# Fitting a nanobody to RecX

The surface this binder covers is a mostly helical patch of the regulatory protein RecX, where nonpolar and charged side chains lie close together. The binder is a 119-residue nanobody. All structures and binding outcomes here are computer predictions, not measurements.

Target sequence: MTESTSRRPAYARLLDRAVRILAVRDHSEQELRRKLAAPIMGKNGPEEIDATAEDYERVIAWCHEHGYLDDSRFVARFIASRSRKGYGPARIRQELNQKGISREATEKAMRECDIDWCALARDQATRKYGEPLPTVFSEKVKIQRFLLYRGYLMEDIQEIWRNFAD

Starting nanobody: QVQLVESGGGLVQPGGSLRLSCAASGSISGFALVGWYRQAPGEQRESVASMLPEDITDYADSVKGRFTISRDNAKNTVALQMNSLKPEDTAVYYCHALELRRGDRYHYWGQGTQVTVSS

Predicted structure:
């Protein structure tokens, strides 16, 4: 059995990796676990880390102890950040699921955020298609498809033309 | 907020040694990373040596075996012992610290100290 001899011990190598990953941005626990488990690209191709399951759990526990991981904080900030980048709630839910956040935790965070999804959808549409928004049917369909792709819900999309009600 | 001030730079002949010191205005014991970067004229700033939690160290390949990073948490200082200096080591050396706090990332940089290795 051949193992890496370039660094000892394996826990120290994993902690090093975890700190450097978290230095770039906040992560969910599962997102960090996946990155830590990924093979390292060495000069001769992919290289396995010789860490045990206990080593991974020790690093994760250390990150939680020092406040470097907190899924509730991650989710709340992720929703805020993605909404500012013009993504709607359906897209954000999908992305959070891919990062290992439970449906329950996601929906709790969505209920607690105070985001006007219709206003954001309108802002995205006006940035791409101009003001005032087109009202011709073919153009409205085009805008709706764009916003659906961004992850907005049709119930919000349908309301972006109602700004002129008296 | 933490301020970092470097000292110990200067002119030295090839093969010589220098010890850089970085004084922090506050505690560095809880920082996720402390270290040294350098920037030569016309080059990008590059990592030279880093110290992570539990005194885990990491070095650029070009300095391994010649440079040693250390820290003294009681004195809030980080040092870089540079031995067997080469002209290629000529650069401005910057102290760096990274604080990770509640998902926020705080990078602290010193103003730099010049190291010149020349005959």
């Amino acid at each position: 059995m051949t193992e890496s001899t370039s660094r000892r011990p394996a826990y120290a190598r994993l902690l090093d990796r975890a700190v450097r990953i978290l230095a770039v941005r906040d992560h969910s626990e599962q997102e960090l676990r996946r990155k830590l488990a990924a093979p390292i690209m060495g000069k001769n191709g992919p290289e396995e880390i010789d860490a045990t399951a206990e080593d991974y759990e020790r690093v994760i526990a250390w990150c939680h102890e020092h406040g470097y991981l907190d899924d509730s904080r991650f989710v709340a900030r992720f929703i805020a950040s993605r909404s500012r980048k013009g993504y709607g709630p359906a897209r954000i839910r999908q992305e959070l699921n891919q990062k290992g956040i439970s449906r329950e935790a996601t929906e709790k965070a969505m209920r607690e955020c105070d985001i006007d999804w219709c206003a954001l959808a309108r802002d995205q549409a006006t940035r791409k298609y101009g003001e005032p928004l087109p009202t011709v049917f073919s153009e409205k369909v085009k805008i709706q498809r764009f916003l659906l792709y961004r992850g907005y819900l049709m119930e919000d999309i349908q309301e972006i033309w109602r700004n002129f009600a008296d | 907020q933490v301020q970092l001030v470097e000292s110990g730079g200067g002119l030295v002949q090839p093969g010589g040694s220098l010890r850089l010191s970085c004084a922090a205005s506050g505690s560095i014991s809880g920082f996720a990373l402390v270290g040294w970067y350098r920037q030569a004229p016309g080059e990008q700033r590059e990592s030279v040596a880093s110290m992570l939690p539990e005194d885990i160290t990491d070095y650029a390949d070009s300095v391994k075996g010649r440079f040693t990073i250390s820290r003294d948490n009681a004195k809030n200082t980080v040092a870089l012992q540079m031995n067997s200096l080469k002209p290629e080591d000529t650069a401005v050396y910057y102290c760096h610290a990274l604080e990770l706090r509640r998902g926020d990332r705080y990078h602290y940089w010193g103003q730099g100290t010049q190291v010149t290795v020349s005959s």

Residues are numbered sequentially along each chain, not by an antibody scheme. Mutations are always in the nanobody, and RecX residues are marked as the target's. Each variant is built on and compared with the current lead, initially the starting nanobody.

## 1. L98M/R102Y

In CDR3, Leu98 rests on target Ala23, and Arg102 makes a backbone hydrogen bond with target Arg77. What does L98M/R102Y do?

It is predicted to be very harmful and is dropped. No reliable binding pose emerges, so neither mutation can be singled out.

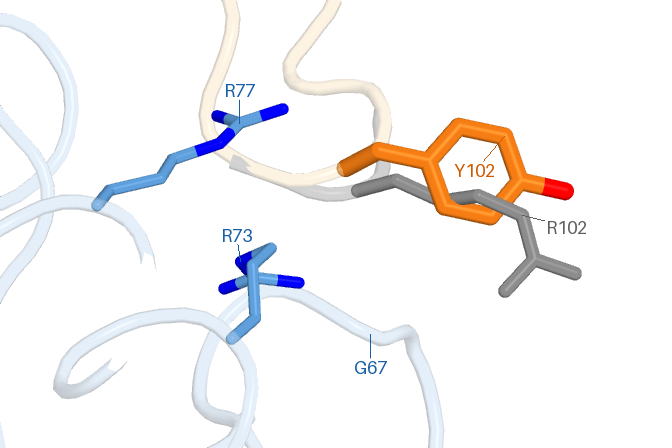
R102Y near target Gly67, Arg73 and Arg77, with the old side chain gray, the new one orange and target residues blue. Only one of the repeated predictions is pictured each time, with dashes for its possible hydrogen bonds; some don't hold up in repeat predictions, and the text doesn't count them.

## 2. L100F/D104Y

Leu100 lies against target Leu22 and Tyr68, while Asp104 forms a salt bridge with target Arg77. How does L100F/D104Y fare?

It comes out behind in the prediction, with no dependable pose. Two added aromatic rings may crowd CDR3.

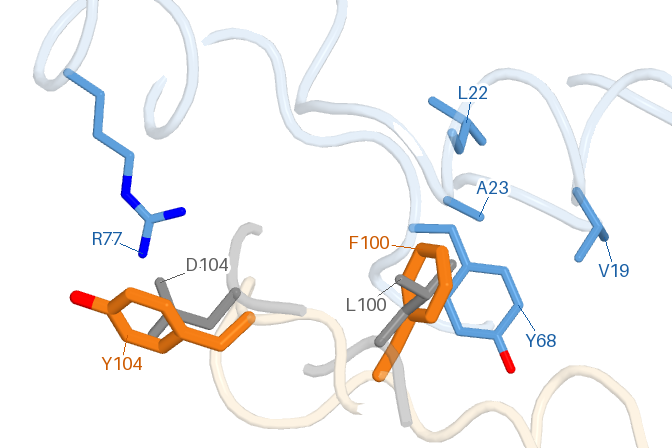
L100F/D104Y near target Leu22, Tyr68 and Arg77.

## 3. S50E/P53Y/G103N

Ser50 grazes target Arg20, Pro53 sits on target Val19 and Trp62, and Gly103 brushes target Arg77 and nearby residues. What follows from S50E/P53Y/G103N?

The variant falls far behind in the prediction, its placement uncertain. All three residues grow, and replacing proline and glycine could also reshape the loops.

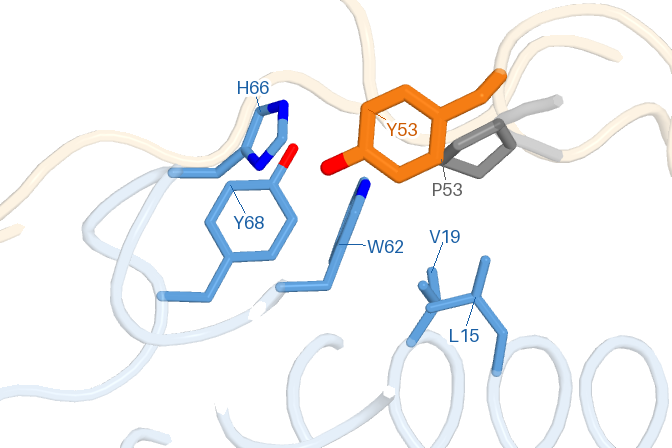
P53Y laid onto the earlier design's pose, near target Val19, Trp62 and His66.

## 4. D58S/Y106W

Asp58 in CDR2 pairs with target Arg20 but also lies near target Asp16. Tyr106 has no steady target contact. How does D58S/Y106W compare?

It is predicted to be helpful and becomes the current lead. Ser58 hydrogen-bonds to target Asp16, and the nanobody's Leu33 now meets target Val19. Relief of repulsion between the aspartates probably outweighs the lost salt bridge, though Trp106, still without steady contact, could contribute indirectly.

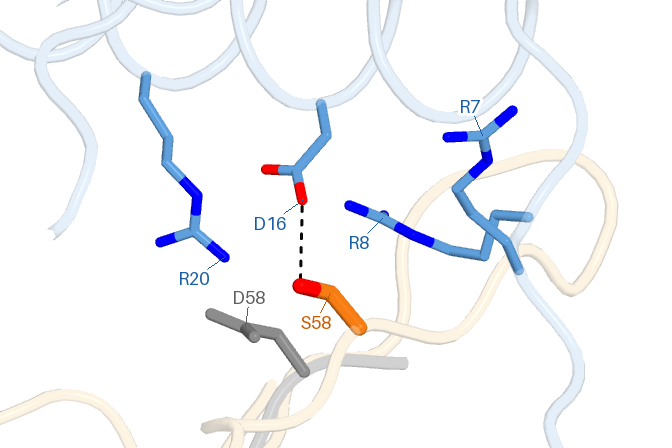
D58S near target Asp16 and Arg20.

## 5. S50Q/E54W/R105L

Ser50 and Glu54 hydrogen-bond to target Arg20 and Tyr11 respectively, and Arg105 lies along target Ala23 through Asp26. What is the effect of S50Q/E54W/R105L?

The prediction puts it far behind, without a trustworthy pose. Added bulk in CDR2 or the loss of arginine's long polar reach could be responsible.

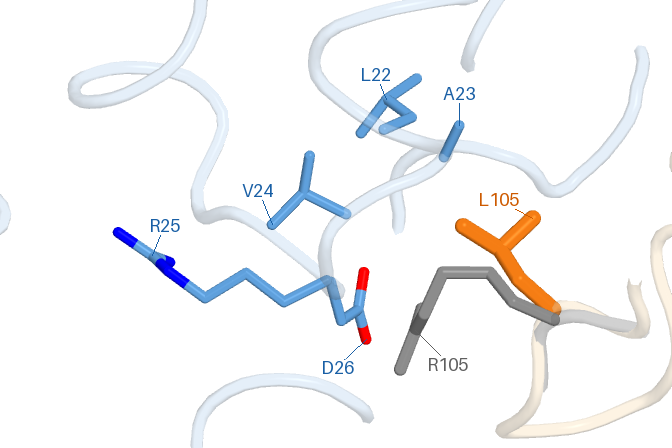
R105L laid onto the earlier design's pose, beside target Leu22 through Asp26.

## 6. A32I/L52E

Ala32 in CDR1 touches target Tyr68, and Leu52 covers target Asp16 and Val19. Where does A32I/L52E land?

Far behind in the prediction, with no settled pose. Glutamate would bring negative charge near target Asp16, and isoleucine may not fit where alanine does.

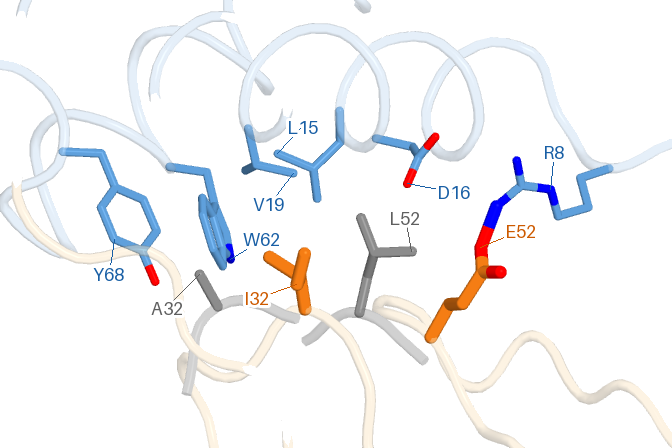
A32I/L52E near target Asp16, Val19 and Tyr68.

## 7. G30F/L100M

Gly30 only skims target Tyr68, whereas Leu100 presses against target Leu22 and Tyr68. What happens with G30F/L100M?

The pair comes out ahead in the prediction and is carried forward. Met100 keeps both contacts, while Phe30 remains peripheral. Arg105 gains a salt bridge with target Asp26, although Leu33's contact and Ser58's hydrogen bond disappear. Flexible methionine may fit this spot better, but its effect is not isolated.

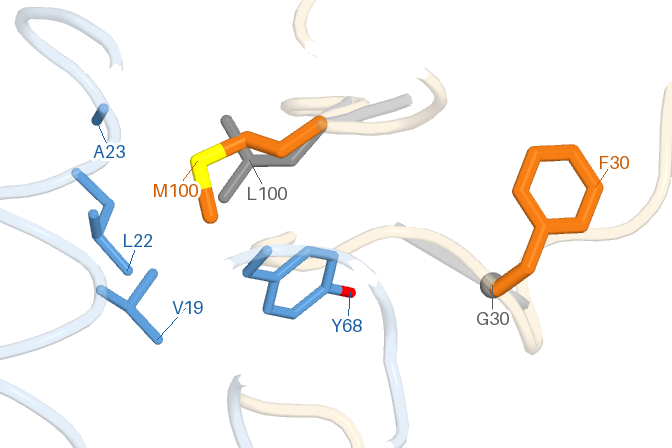
G30F/L100M near target Leu22 and Tyr68.

## 8. P53V/L98I

Pro53 leans on target Trp62, and Leu98 on target Ala23. How does P53V/L98I perform?

It is predicted to be harmful and is set aside. Both contacts survive and Leu33 reaches target Arg20, so contacts do not explain the decline. Proline's rigidity may matter.

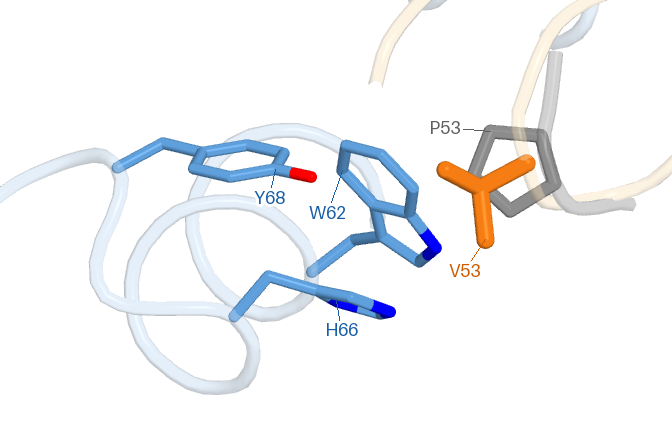
P53V near target Trp62, His66 and Tyr68.

## 9. R102A/R105D

Arg102 has its backbone bond with target Arg77. Arg105 hydrogen-bonds to the backbone of target Leu22 and Arg25 and pairs with target Asp26. What comes of R102A/R105D?

This variant is predicted to be very harmful and cannot be placed reliably. Asp105 is the likelier cause, being short and carrying the same charge as target Asp26.

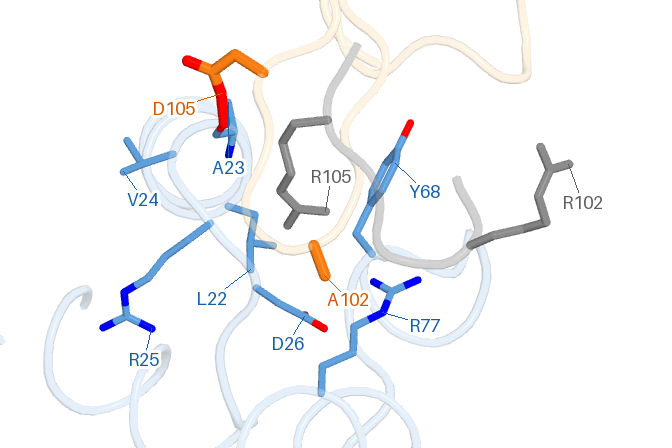
R102A/R105D near target Leu22 through Asp26 and Arg77.

## 10. A32F/L52R/D104E

Ala32 meets target Tyr68, Leu52 spans target Leu15, Asp16 and Val19, and Asp104 pairs with target Arg77. How does A32F/L52R/D104E rank?

It trails far behind in the prediction, with no convincing pose. As in variant 6, position 32 grows and position 52 becomes charged, suggesting that at least one of these changes fits poorly.

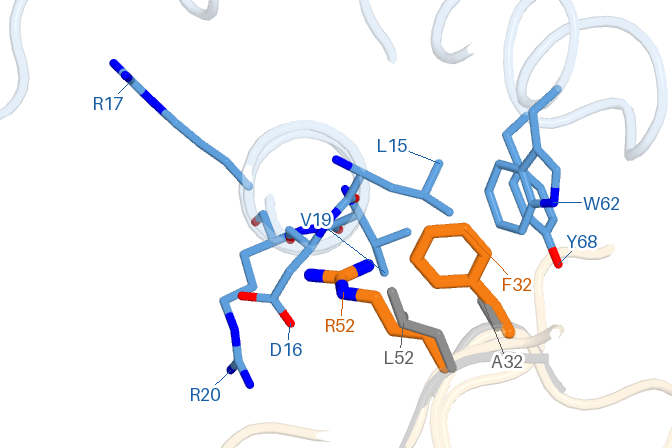
A32F/L52R laid onto the earlier design's pose, near target Leu15, Val19 and Tyr68.

## 11. F30G/E54D/H107F

Phe30 grazes target Tyr68, Glu54 now touches and hydrogen-bonds to target Trp62, and His107 hardly reaches target Ala23. What does F30G/E54D/H107F bring?

The combination is predicted to be helpful and becomes the current lead. Asp54 keeps the hydrogen bond, Phe107 settles on target Ala23, and Gly30 stays peripheral. Leu33 returns to target Val19, and framework residues Tyr37 and Ser47 replace Ser50 in bonding to target Arg20. Leu52 leaves target Asp16, and Arg105 stops packing against target Asp26. A slight reseating may underlie the gain, with no single mutation clearly responsible.

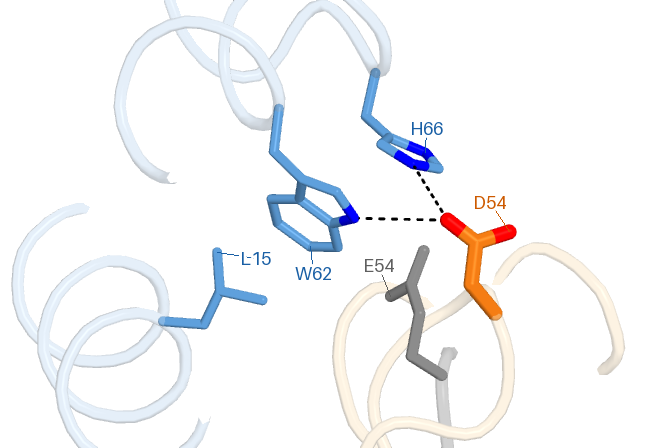
E54D near target Leu15, Trp62 and His66.

## 12. S50L/D54S

Ser50 now hydrogen-bonds to target Asp16, and Asp54 to target Trp62. What results from S50L/D54S?

In the prediction it comes out far behind, lacking a reliable pose. Leucine cannot replace serine's hydrogen bond and may crowd the target's aspartate.

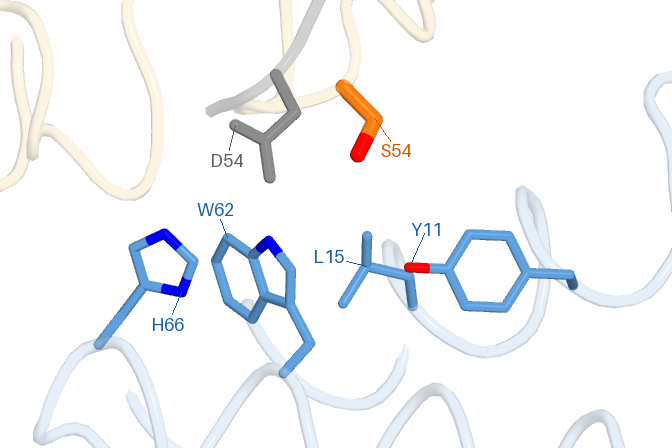
D54S near target Tyr11, Trp62 and His66.

## 13. G30N/D54S

Gly30 brushes target Tyr68, and Asp54 bonds to target Trp62. What about G30N/D54S?

It is predicted to be harmful, though less so than variant 12, which casts further suspicion on Leu50. Asn30 stays peripheral and Ser54 keeps the hydrogen bond, so contacts leave the loss unexplained. Position 54 may prefer an acid.

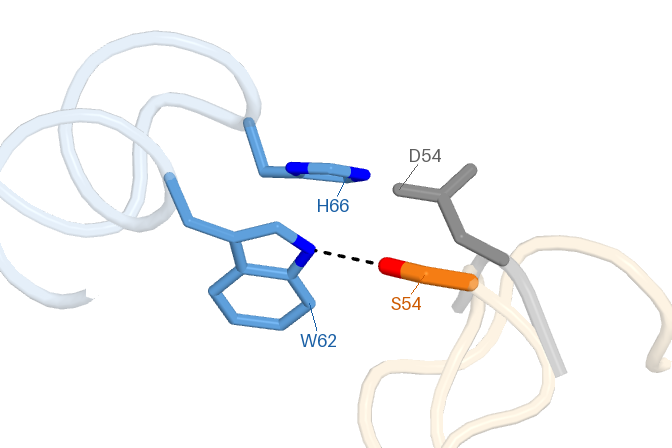
D54S near target Trp62 and His66.

## 14. I56Y/R102A

Ile56 rests on target Ala12 and Leu15, and Arg102 has its backbone bond with target Arg77. How does I56Y/R102A turn out?

It is predicted to be harmless but brings no gain, so the current lead stays. Tyr56 reaches target Ser6, Tyr11 and Leu15, and Leu52 regains target Asp16. Ala102 keeps the backbone bond, which apparently needs no arginine side chain. This points again to R105D in variant 9.

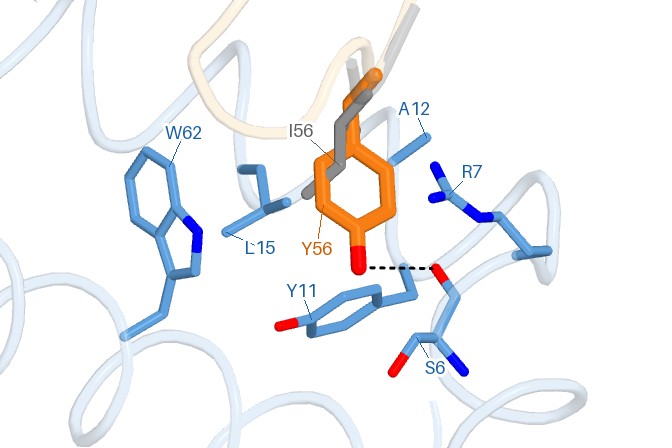
I56Y near target Ser6, Tyr11, Ala12 and Leu15.

## 15. L98V/F107N

Leu98 and Phe107 both lie on target Ala23. What does L98V/F107N change?

The variant comes out about level in the prediction and is not kept. Val98 still touches target Ala23, and Asn107 hydrogen-bonds to that residue's backbone, while Arg105 stops doing so. Asp54 also loses its hydrogen bond, but Leu52 and Arg105 regain packing on target Asp16 and Asp26 respectively. These exchanges may cancel out.

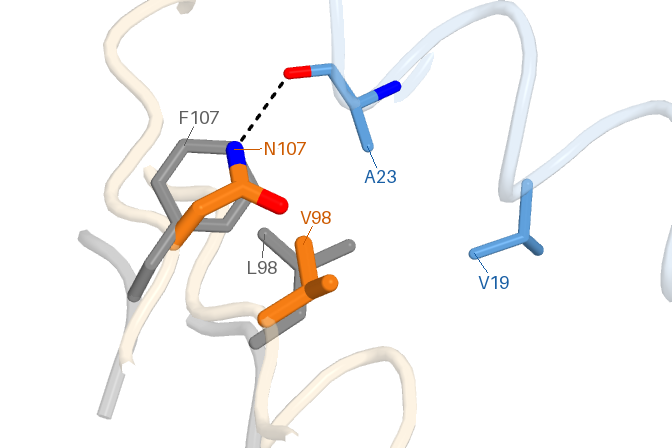
L98V/F107N near target Val19 and Ala23.

## 16. F31N/S58Y

Phe31 skims target Tyr68, and Ser58 sits against target Asp16. How does F31N/S58Y fare?

The pair is predicted to be very harmful, leaving the pose unresolved. Tyrosine may be too large at 58, or Phe31 may support the shape of CDR1.

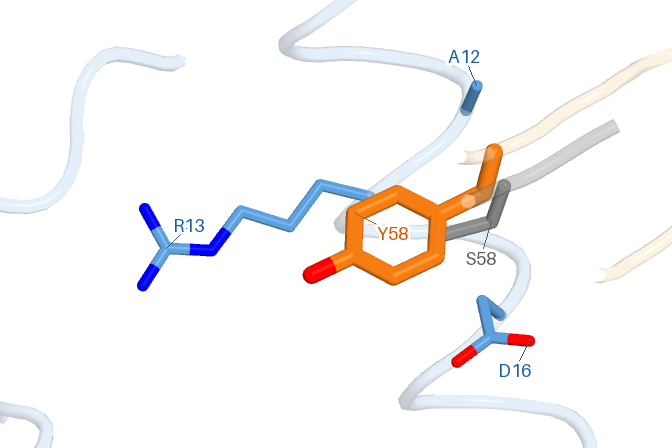
S58Y near target Ala12, Arg13 and Asp16.

## 17. D104S/F107Y

Asp104 forms a salt bridge with target Arg77, and Phe107 covers target Ala23. What is the result of D104S/F107Y?

It is predicted to be harmless, with no advantage, and is not adopted. Ser104 only grazes target Arg77, Tyr107 hydrogen-bonds to the backbone of target Ala23, and Arg105 regains its salt bridge with target Asp26. The bridge at 104 seems dispensable, at least alongside these gains.

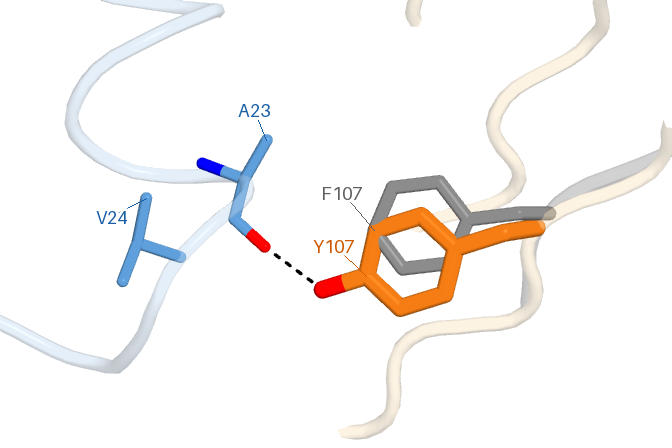
F107Y near target Ala23 and Val24.

## What RecX wants from a binder

Variant 11 is the best design overall, carrying E54D/D58S/L100M/Y106W/H107F relative to the start. It comes out far ahead of the starting nanobody in the prediction, with moderate confidence in the modelled interface.

Final nanobody: QVQLVESGGGLVQPGGSLRLSCAASGSISGFALVGWYRQAPGEQRESVASMLPDDITSYADSVKGRFTISRDNAKNTVALQMNSLKPEDTAVYYCHALEMRRGDRWFYWGQGTQVTVSS

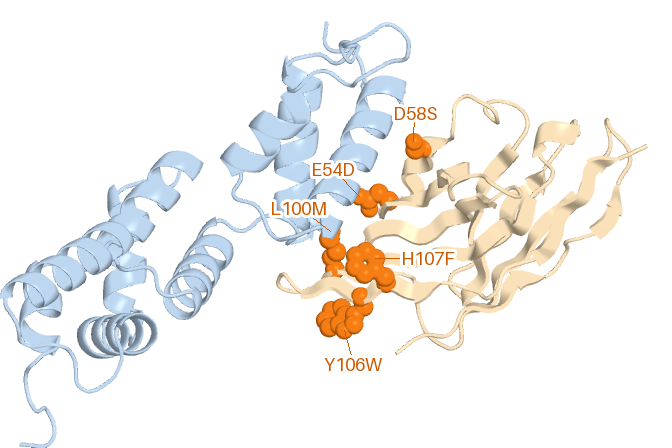
The final complex, with RecX pale blue, the nanobody pale orange and side chains that differ from the start as orange spheres.

Since mutations always came in groups, preferences at single positions are inferences. The predictions favor nonpolar cover for target Leu15, Val19, Leu22 and Tyr68, supplied by the nanobody's Leu52, Leu33, Met100 and small Ala32. Beside target Asp16 they favor small, neutral serines at 50 and 58, with framework hydroxyls at 37 and 47 meeting target Arg20. At target Trp62 they favor rigid Pro53 followed by an acidic residue, and along target Leu22 through Asp26, the long, positive Arg105.

Positions 56, 98, 102, 104 and 107 each accept some substitution. The predictions argue against bulk at 32, 50 or 58, charge at 52, an acid beside target Asp16 or Asp26, and replacing Pro53 or Arg105.